Tuning a minibinder against very short patch repair endonuclease

The starting design was a 71-residue minibinder that laid its first and third helices against a helix of very short patch repair endonuclease from Bacteroidota.

Target sequence (possibly one domain of the protein): MNILNESKRSYNMSQIKSKDTKPEIILRKYLHGQGIRFRLHGKYKKEILPGKPDVVLAKYKSVINVNGCFWHGHKGCKYYRLPKTNVDFWKWKISRNKANDILNTHKLNEIGWNVITIWECDLKDKREETLKNLLLLLSEIKPKTN

Starting binder: GEEEEEESEESAADAERDRLIKRLWKRIKGASRGQLAKLAESLSPEELRIFIILIVVLIEDGFELPPAPPQ

From the binder's first helix, Arg17 and Asp18 hydrogen-bonded to target Asn100, while Ile21, Lys22 and Trp25 gathered around target Trp92. From the third, Ile50, Ile53 and Val57 covered the target from Ser95 to Leu103. Binder Lys29 and Asp61 formed salt bridges with target Asp88 and Lys98, respectively. Nothing here was measured: the structures and effects on binding are a prediction model's presumably reasonable guesses. Each step made a substitution in the running best and was compared with it.

1. With W25Y in place, predicted binding rose. In the binder's first helix, tryptophan had rested against target Lys91 and Trp92; tyrosine kept Trp92 and exchanged Lys91 for Ser95. The smaller ring may have fitted this surface more comfortably while remaining aromatic. This design became the running best.

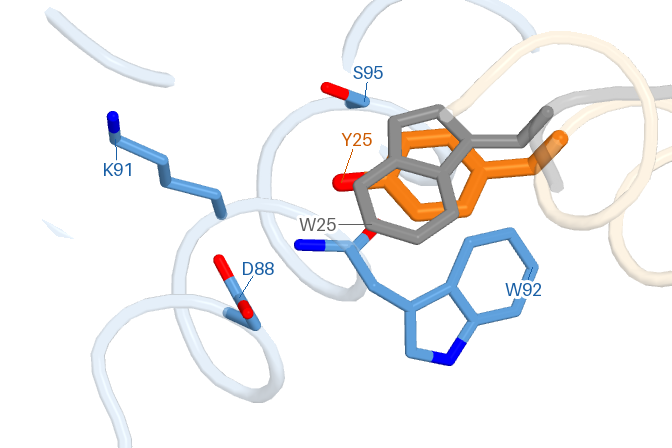
W25Y beside target Asp88, Lys91, Trp92 and Ser95, with the old side chain gray, the new one orange and target residues blue. Here and below, any dashes link polar atoms that lie close in one sampled model; the text goes by what most predictions agree on, which may be fewer bonds.

2. According to the structural model, I21S greatly decreased binding. Isoleucine had lain against target Trp92 and Arg96, and with serine the binder could not be placed reliably. A small polar side chain probably left too little hydrophobic surface at the center of the interface.

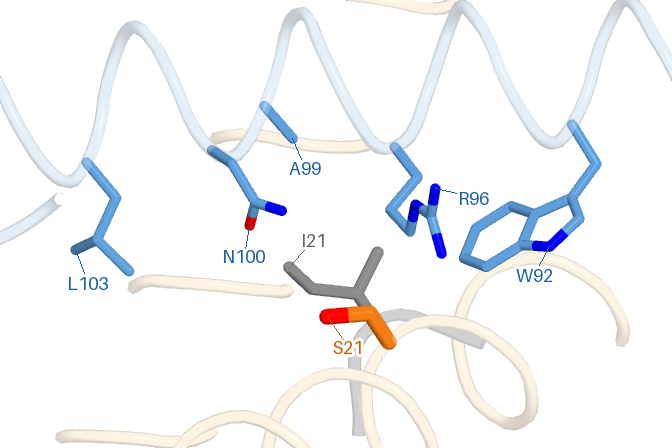
I21S with target Trp92, Arg96, Ala99, Asn100 and Leu103.

3. Introducing I53F lowered predicted binding. In the third helix, isoleucine had covered target Ala99, Ile102 and Leu103. Phenylalanine kept the latter two but left Ala99 to binder Val57, suggesting that a flat ring followed this hydrophobic patch less closely than a branched chain.

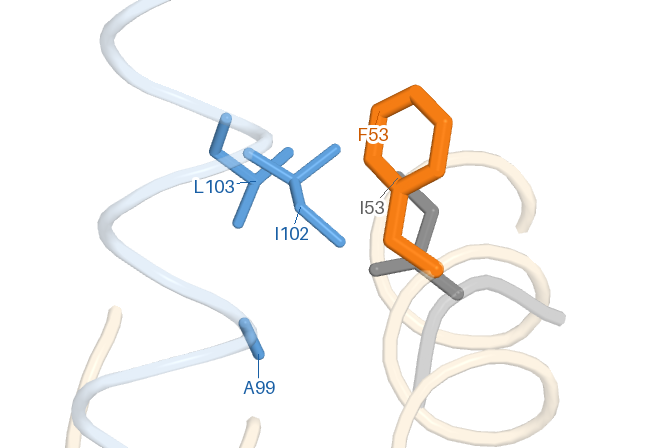
I53F with target Ala99, Ile102 and Leu103.

4. With L54W in place, modelled binding fell sharply. This third-helix leucine had only grazed target Ser95 and Ala99; tryptophan pressed against both and hydrogen-bonded to Ser95. The binder shifted, however, gaining some contacts while its Asp18, Ile21 and Tyr25 lost their hold on target Asn100, Arg96 and Trp92, respectively. The indole apparently needed more room than the original arrangement offered.

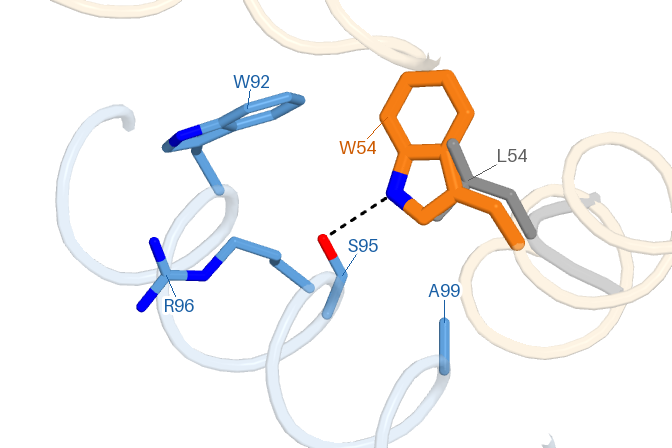
L54W with target Trp92, Ser95, Arg96 and Ala99.

5. According to the model, I53W decreased binding by a wide margin. Tryptophan retained target Ile102 and Leu103 and reached His106, but, like phenylalanine, gave up Ala99 to binder Val57. Longer reach evidently did not make up for what looked like a poorer fit.

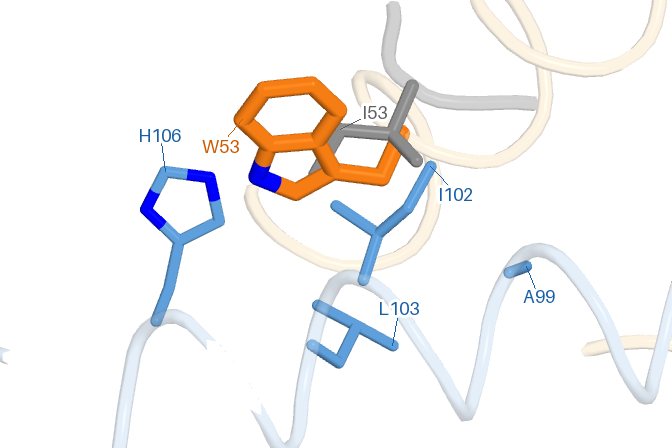
I53W with target Ala99, Ile102, Leu103 and His106.

6. Introducing R17M lowered the expected binding. Arginine had hydrogen-bonded to target Asn100 and Asn104 and leaned on Leu103, though its charge sat close to that of Lys107. Methionine removed the like charge but merely brushed Leu103. Losing the hydrogen bonds probably outweighed both that relief and a new salt bridge from binder Asp18 to target Arg96.

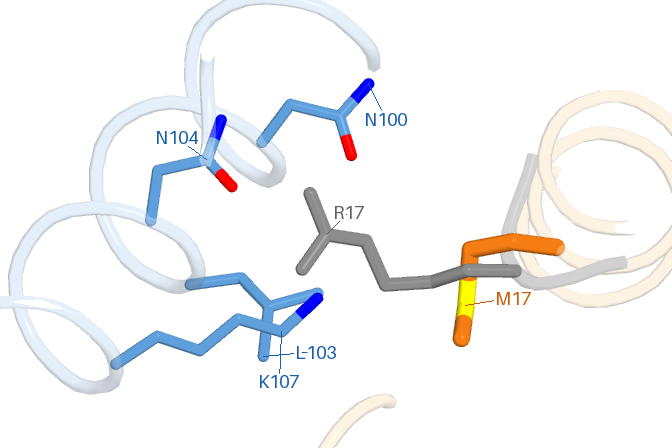
R17M with target Asn100, Leu103, Asn104 and Lys107.

7. With E4M in place, predicted binding stayed about level. The glutamate, near the binder's N-terminus, had touched target Trp71, whereas methionine found no lasting partner. That peripheral contact seemed to matter little, and the running best was unchanged.

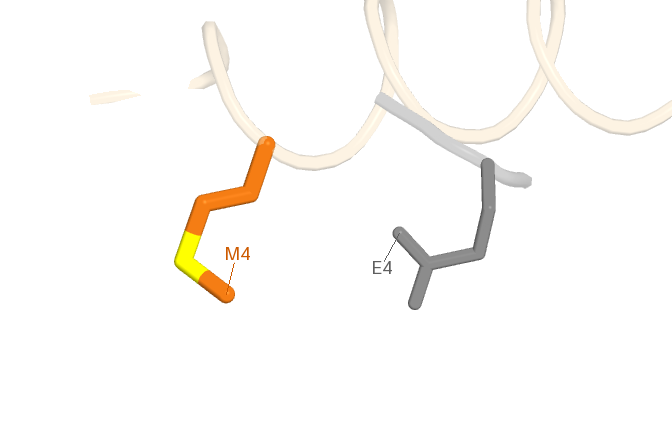
E4M, with the old binder laid onto the new pose and no target residue near enough to draw.

8. According to the model, I53Y decreased binding substantially. Tyrosine met target Ile102 and Leu103 but, unlike isoleucine, missed Ala99. Its hydroxyl found no hydrogen-bond partner on the target, which may explain why it fared worse than phenylalanine.

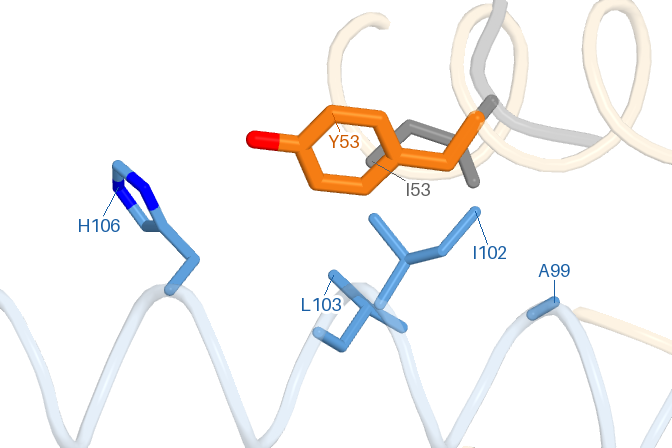
I53Y with target Ala99, Ile102, Leu103 and His106.

9. Introducing Y25T lowered predicted binding drastically. Tyrosine had spanned target Trp92 and Ser95, while the threonine variant gave no trustworthy complex to inspect. Threonine was presumably too short to replace the ring, and it is also less favorable in a helix.

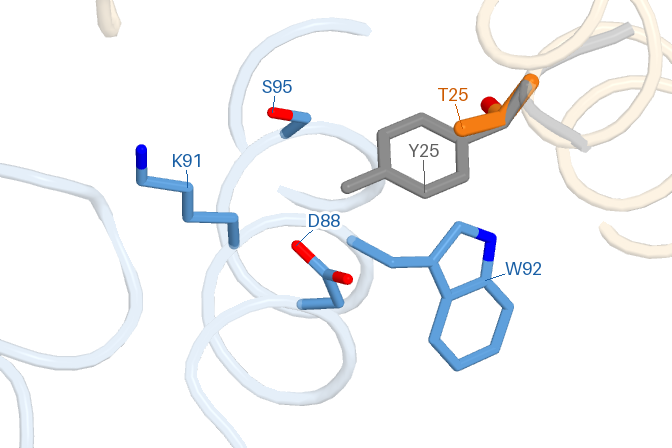
Y25T with target Asp88, Lys91, Trp92 and Ser95.

10. With D18L in place, computed binding fell steeply. Leucine still lay along target Arg96 but could not reproduce the aspartate's hydrogen bond to Asn100, and binder Tyr25 lost touch with target Ser95. Beside an arginine and an asparagine, a carboxylate appeared much more useful than added hydrophobic surface.

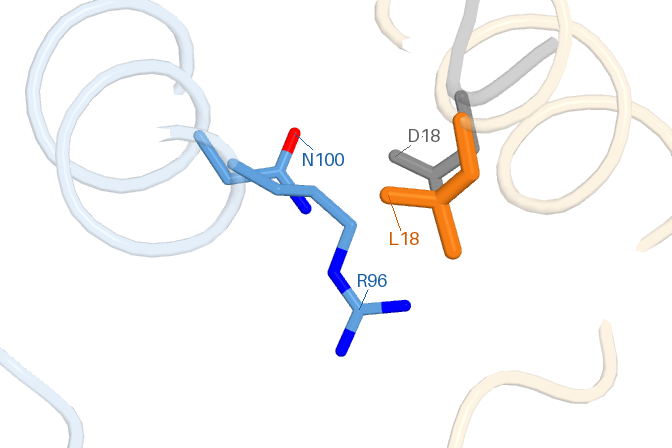
D18L with target Arg96 and Asn100.

11. According to the model, I53H greatly decreased binding. No dependable binding mode emerged, so histidine's contacts could not be judged. A polar ring was plausibly a poor replacement for isoleucine against the nonpolar side chains of target Ala99, Ile102 and Leu103.

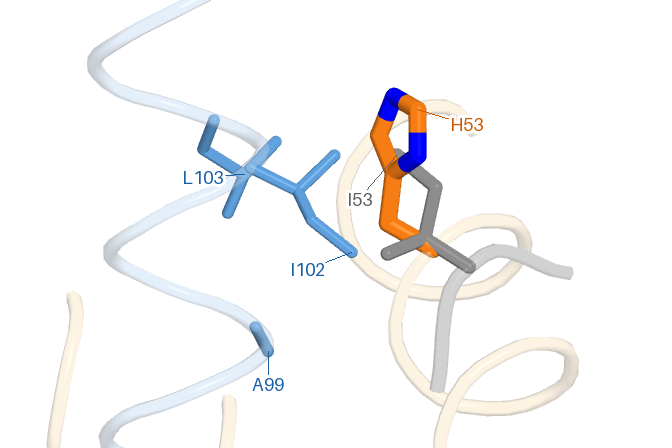
I53H with target Ala99, Ile102 and Leu103.

12. Introducing I21Y lowered predicted binding. Tyrosine kept target Arg96 but left Trp92 for Ala99 and Asn100, hydrogen-bonding to the latter. Despite gains elsewhere, binder Arg17 and Asp18 lost their hydrogen bonds to target Asn104 and Asn100, respectively, and binder Ile50 parted from target Leu103. The larger ring seemed to make its contacts at its neighbors' expense.

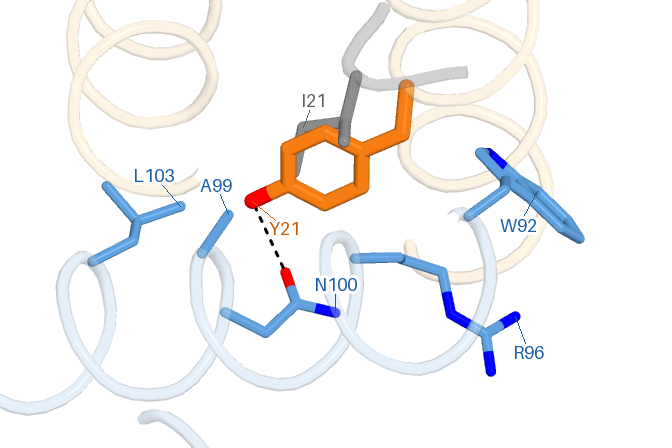
I21Y with target Trp92, Arg96, Ala99, Asn100 and Leu103.

13. With Y25L in place, modelled binding fell a long way. Leucine touched target Trp92 and Arg96 rather than Trp92 and Ser95, and the binder moved. The start of its first helix gained contacts around target Ile48 to Gly51, but binder Ile21 and Lys22 both came away from Trp92. Taken with threonine, this suggested that an aromatic ring at position 25 helped to seat the helix.

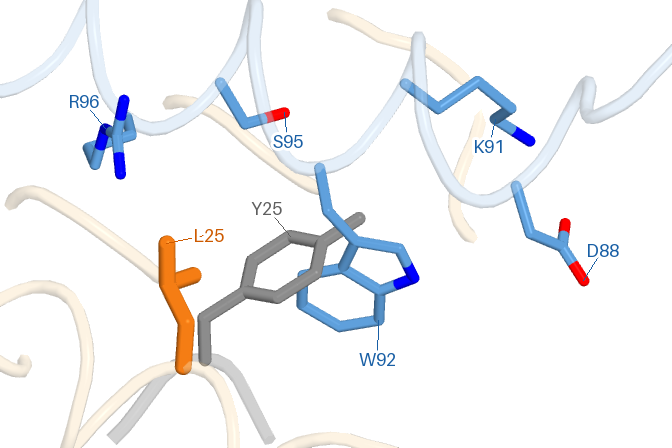
Y25L with target Asp88, Lys91, Trp92, Ser95 and Arg96.

14. According to the model, I21E decreased binding severely. As with serine, the binder's placement became too uncertain to interpret. Glutamate might in principle have paired with target Arg96, but putting a charge where isoleucine had covered Trp92 was probably too costly.

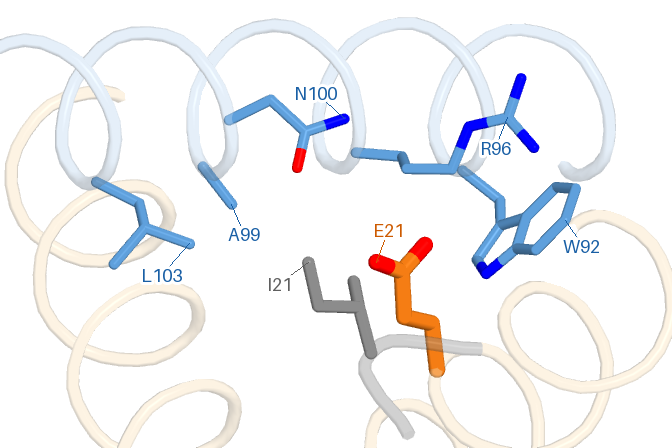
I21E with target Trp92, Arg96, Ala99, Asn100 and Leu103.

15. Introducing E60Q left predicted binding essentially intact. This third-helix residue hydrogen-bonded to target Lys75 through its backbone both before and after, which would explain why the side chain's charge mattered little. The substitution was not carried forward.

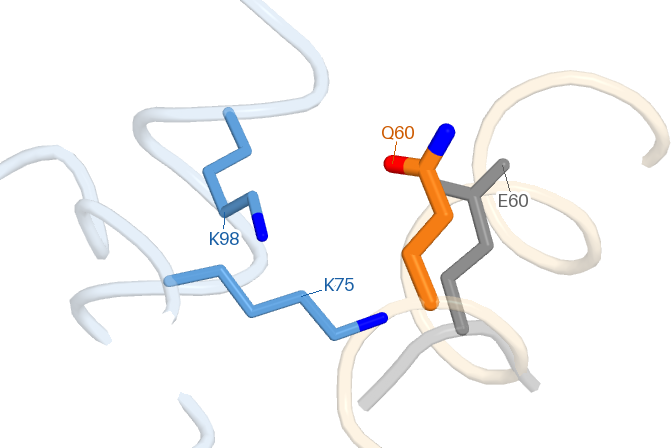
E60Q with target Lys75 and Lys98.

16. With D61M in place, predicted binding rose. Methionine gave up the aspartate's salt bridge to target Lys98 and instead nestled against Ile94, Ser95 and Lys98. Binder Leu58 and Phe63 gained contacts with target Lys91 and Leu82, respectively, and binder Glu7 paired with target Lys52. Burying nonpolar surface here was apparently worth more than the original ion pair. This design, carrying W25Y and D61M, became the running best.

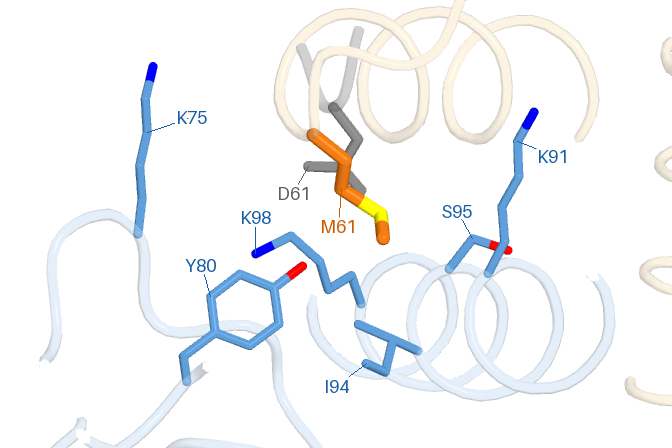
D61M with target Lys75, Tyr80, Lys91, Ile94, Ser95 and Lys98.

17. According to the model, R17Q increased binding. Glutamine preserved arginine's hydrogen bonds to target Asn100 and Asn104 and its contact with Leu103, and it hydrogen-bonded to Lys107, formerly a like-charged neighbor. Binder Glu7 lost its salt bridge, but binder Asp14, Asp18 and Ile21 gained interactions with the target's Gly51 backbone, Arg96 and Ala99, respectively. Set against methionine, this suggested that removing the charge helped provided the hydrogen bonds survived. R17Q joined the running best.

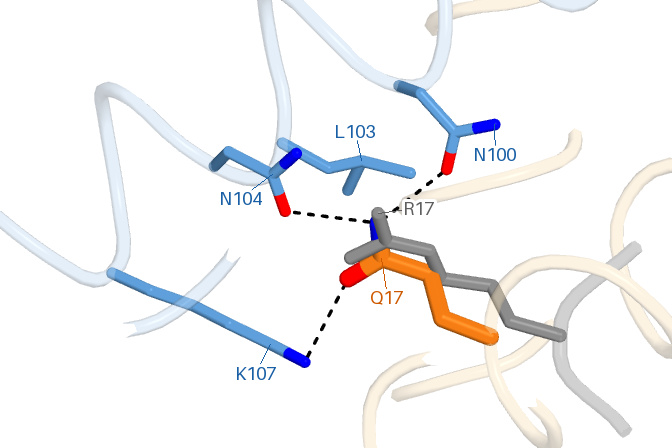
R17Q with target Asn100, Leu103, Asn104 and Lys107.

18. Introducing E10V left the expected binding about where it was. The first-helix glutamate had touched target Ile48 while sitting near the like charge of Glu47; valine made no persistent contact. The lost contact and lost repulsion may have cancelled, or both may have been minor. The running best kept Glu10.

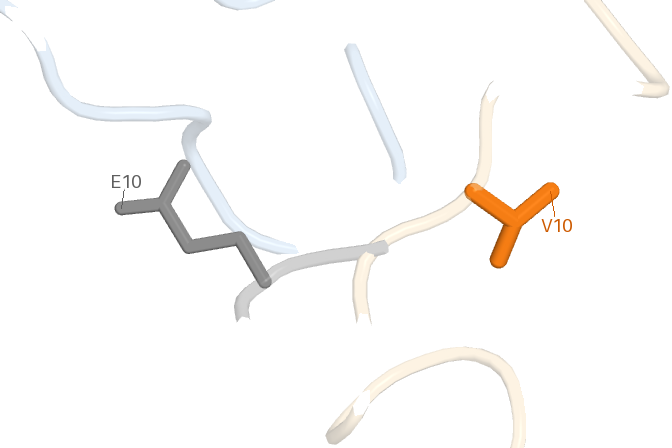
E10V, with the old binder overlaid on the new pose and no target residue within drawing distance.

19. With I53V in place, predicted binding stayed roughly level. Unlike the rings, valine held all of target Ala99, Ile102 and Leu103, consistent with a preference for compact aliphatic shapes. Binder Asp18 lay closer along target Arg96, while binder Tyr25 lost a hydrogen bond to the target's Trp92 backbone and binder Leu58 left target Lys91. Isoleucine was retained.

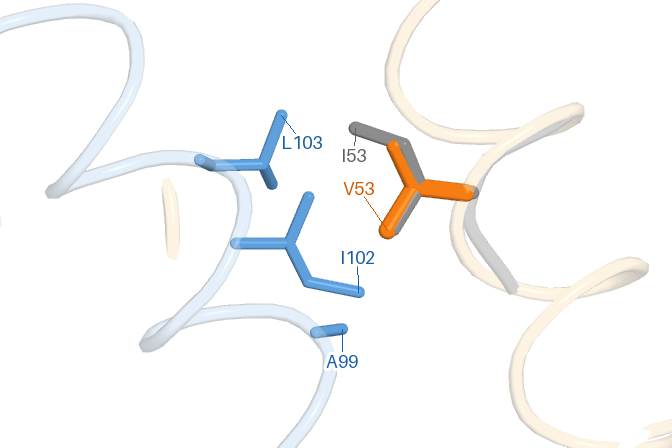
I53V with target Ala99, Ile102 and Leu103.

The best design overall came from step 17 and combined W25Y, D61M and R17Q. It was predicted to bind far better than the starting design, with a confidently modelled interface.

Final binder: GEEEEEESEESAADAEQDRLIKRLYKRIKGASRGQLAKLAESLSPEELRIFIILIVVLIEMGFELPPAPPQ

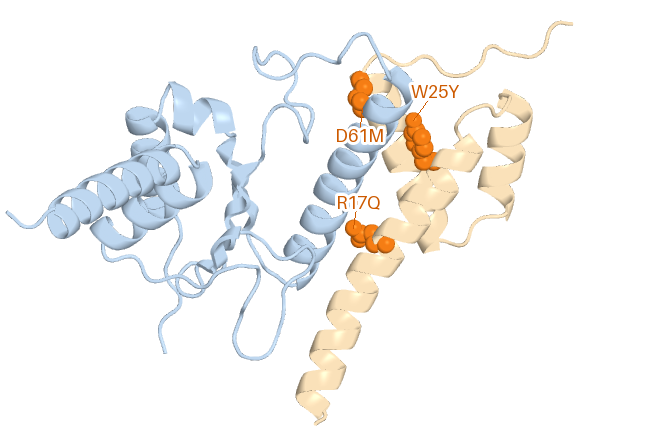
The final complex, with the target pale blue, the binder pale orange and the side chains that differ from the start as orange spheres.

The predictions favored a hydrophobic center bordered by well-matched polar groups. At the center, the binder did best with isoleucine at 21 and an aromatic ring at 25, preferably tyrosine, against target Trp92; isoleucine or valine at 53 over target Ala99, Ile102 and Leu103; and methionine at 61 beside target Ile94 and Lys98. At the border, they favored a neutral amide at 17 for target Asn100, Asn104 and Lys107, and aspartate at 18 for target Arg96 and Asn100. Binder positions 4, 10 and 60 tolerated the substitutions tried. The predictions argued against rings at 53, tryptophan at 54, small, charged or bulky replacements at 21, nonaromatic residues at 25, and nonpolar side chains at 17 or 18.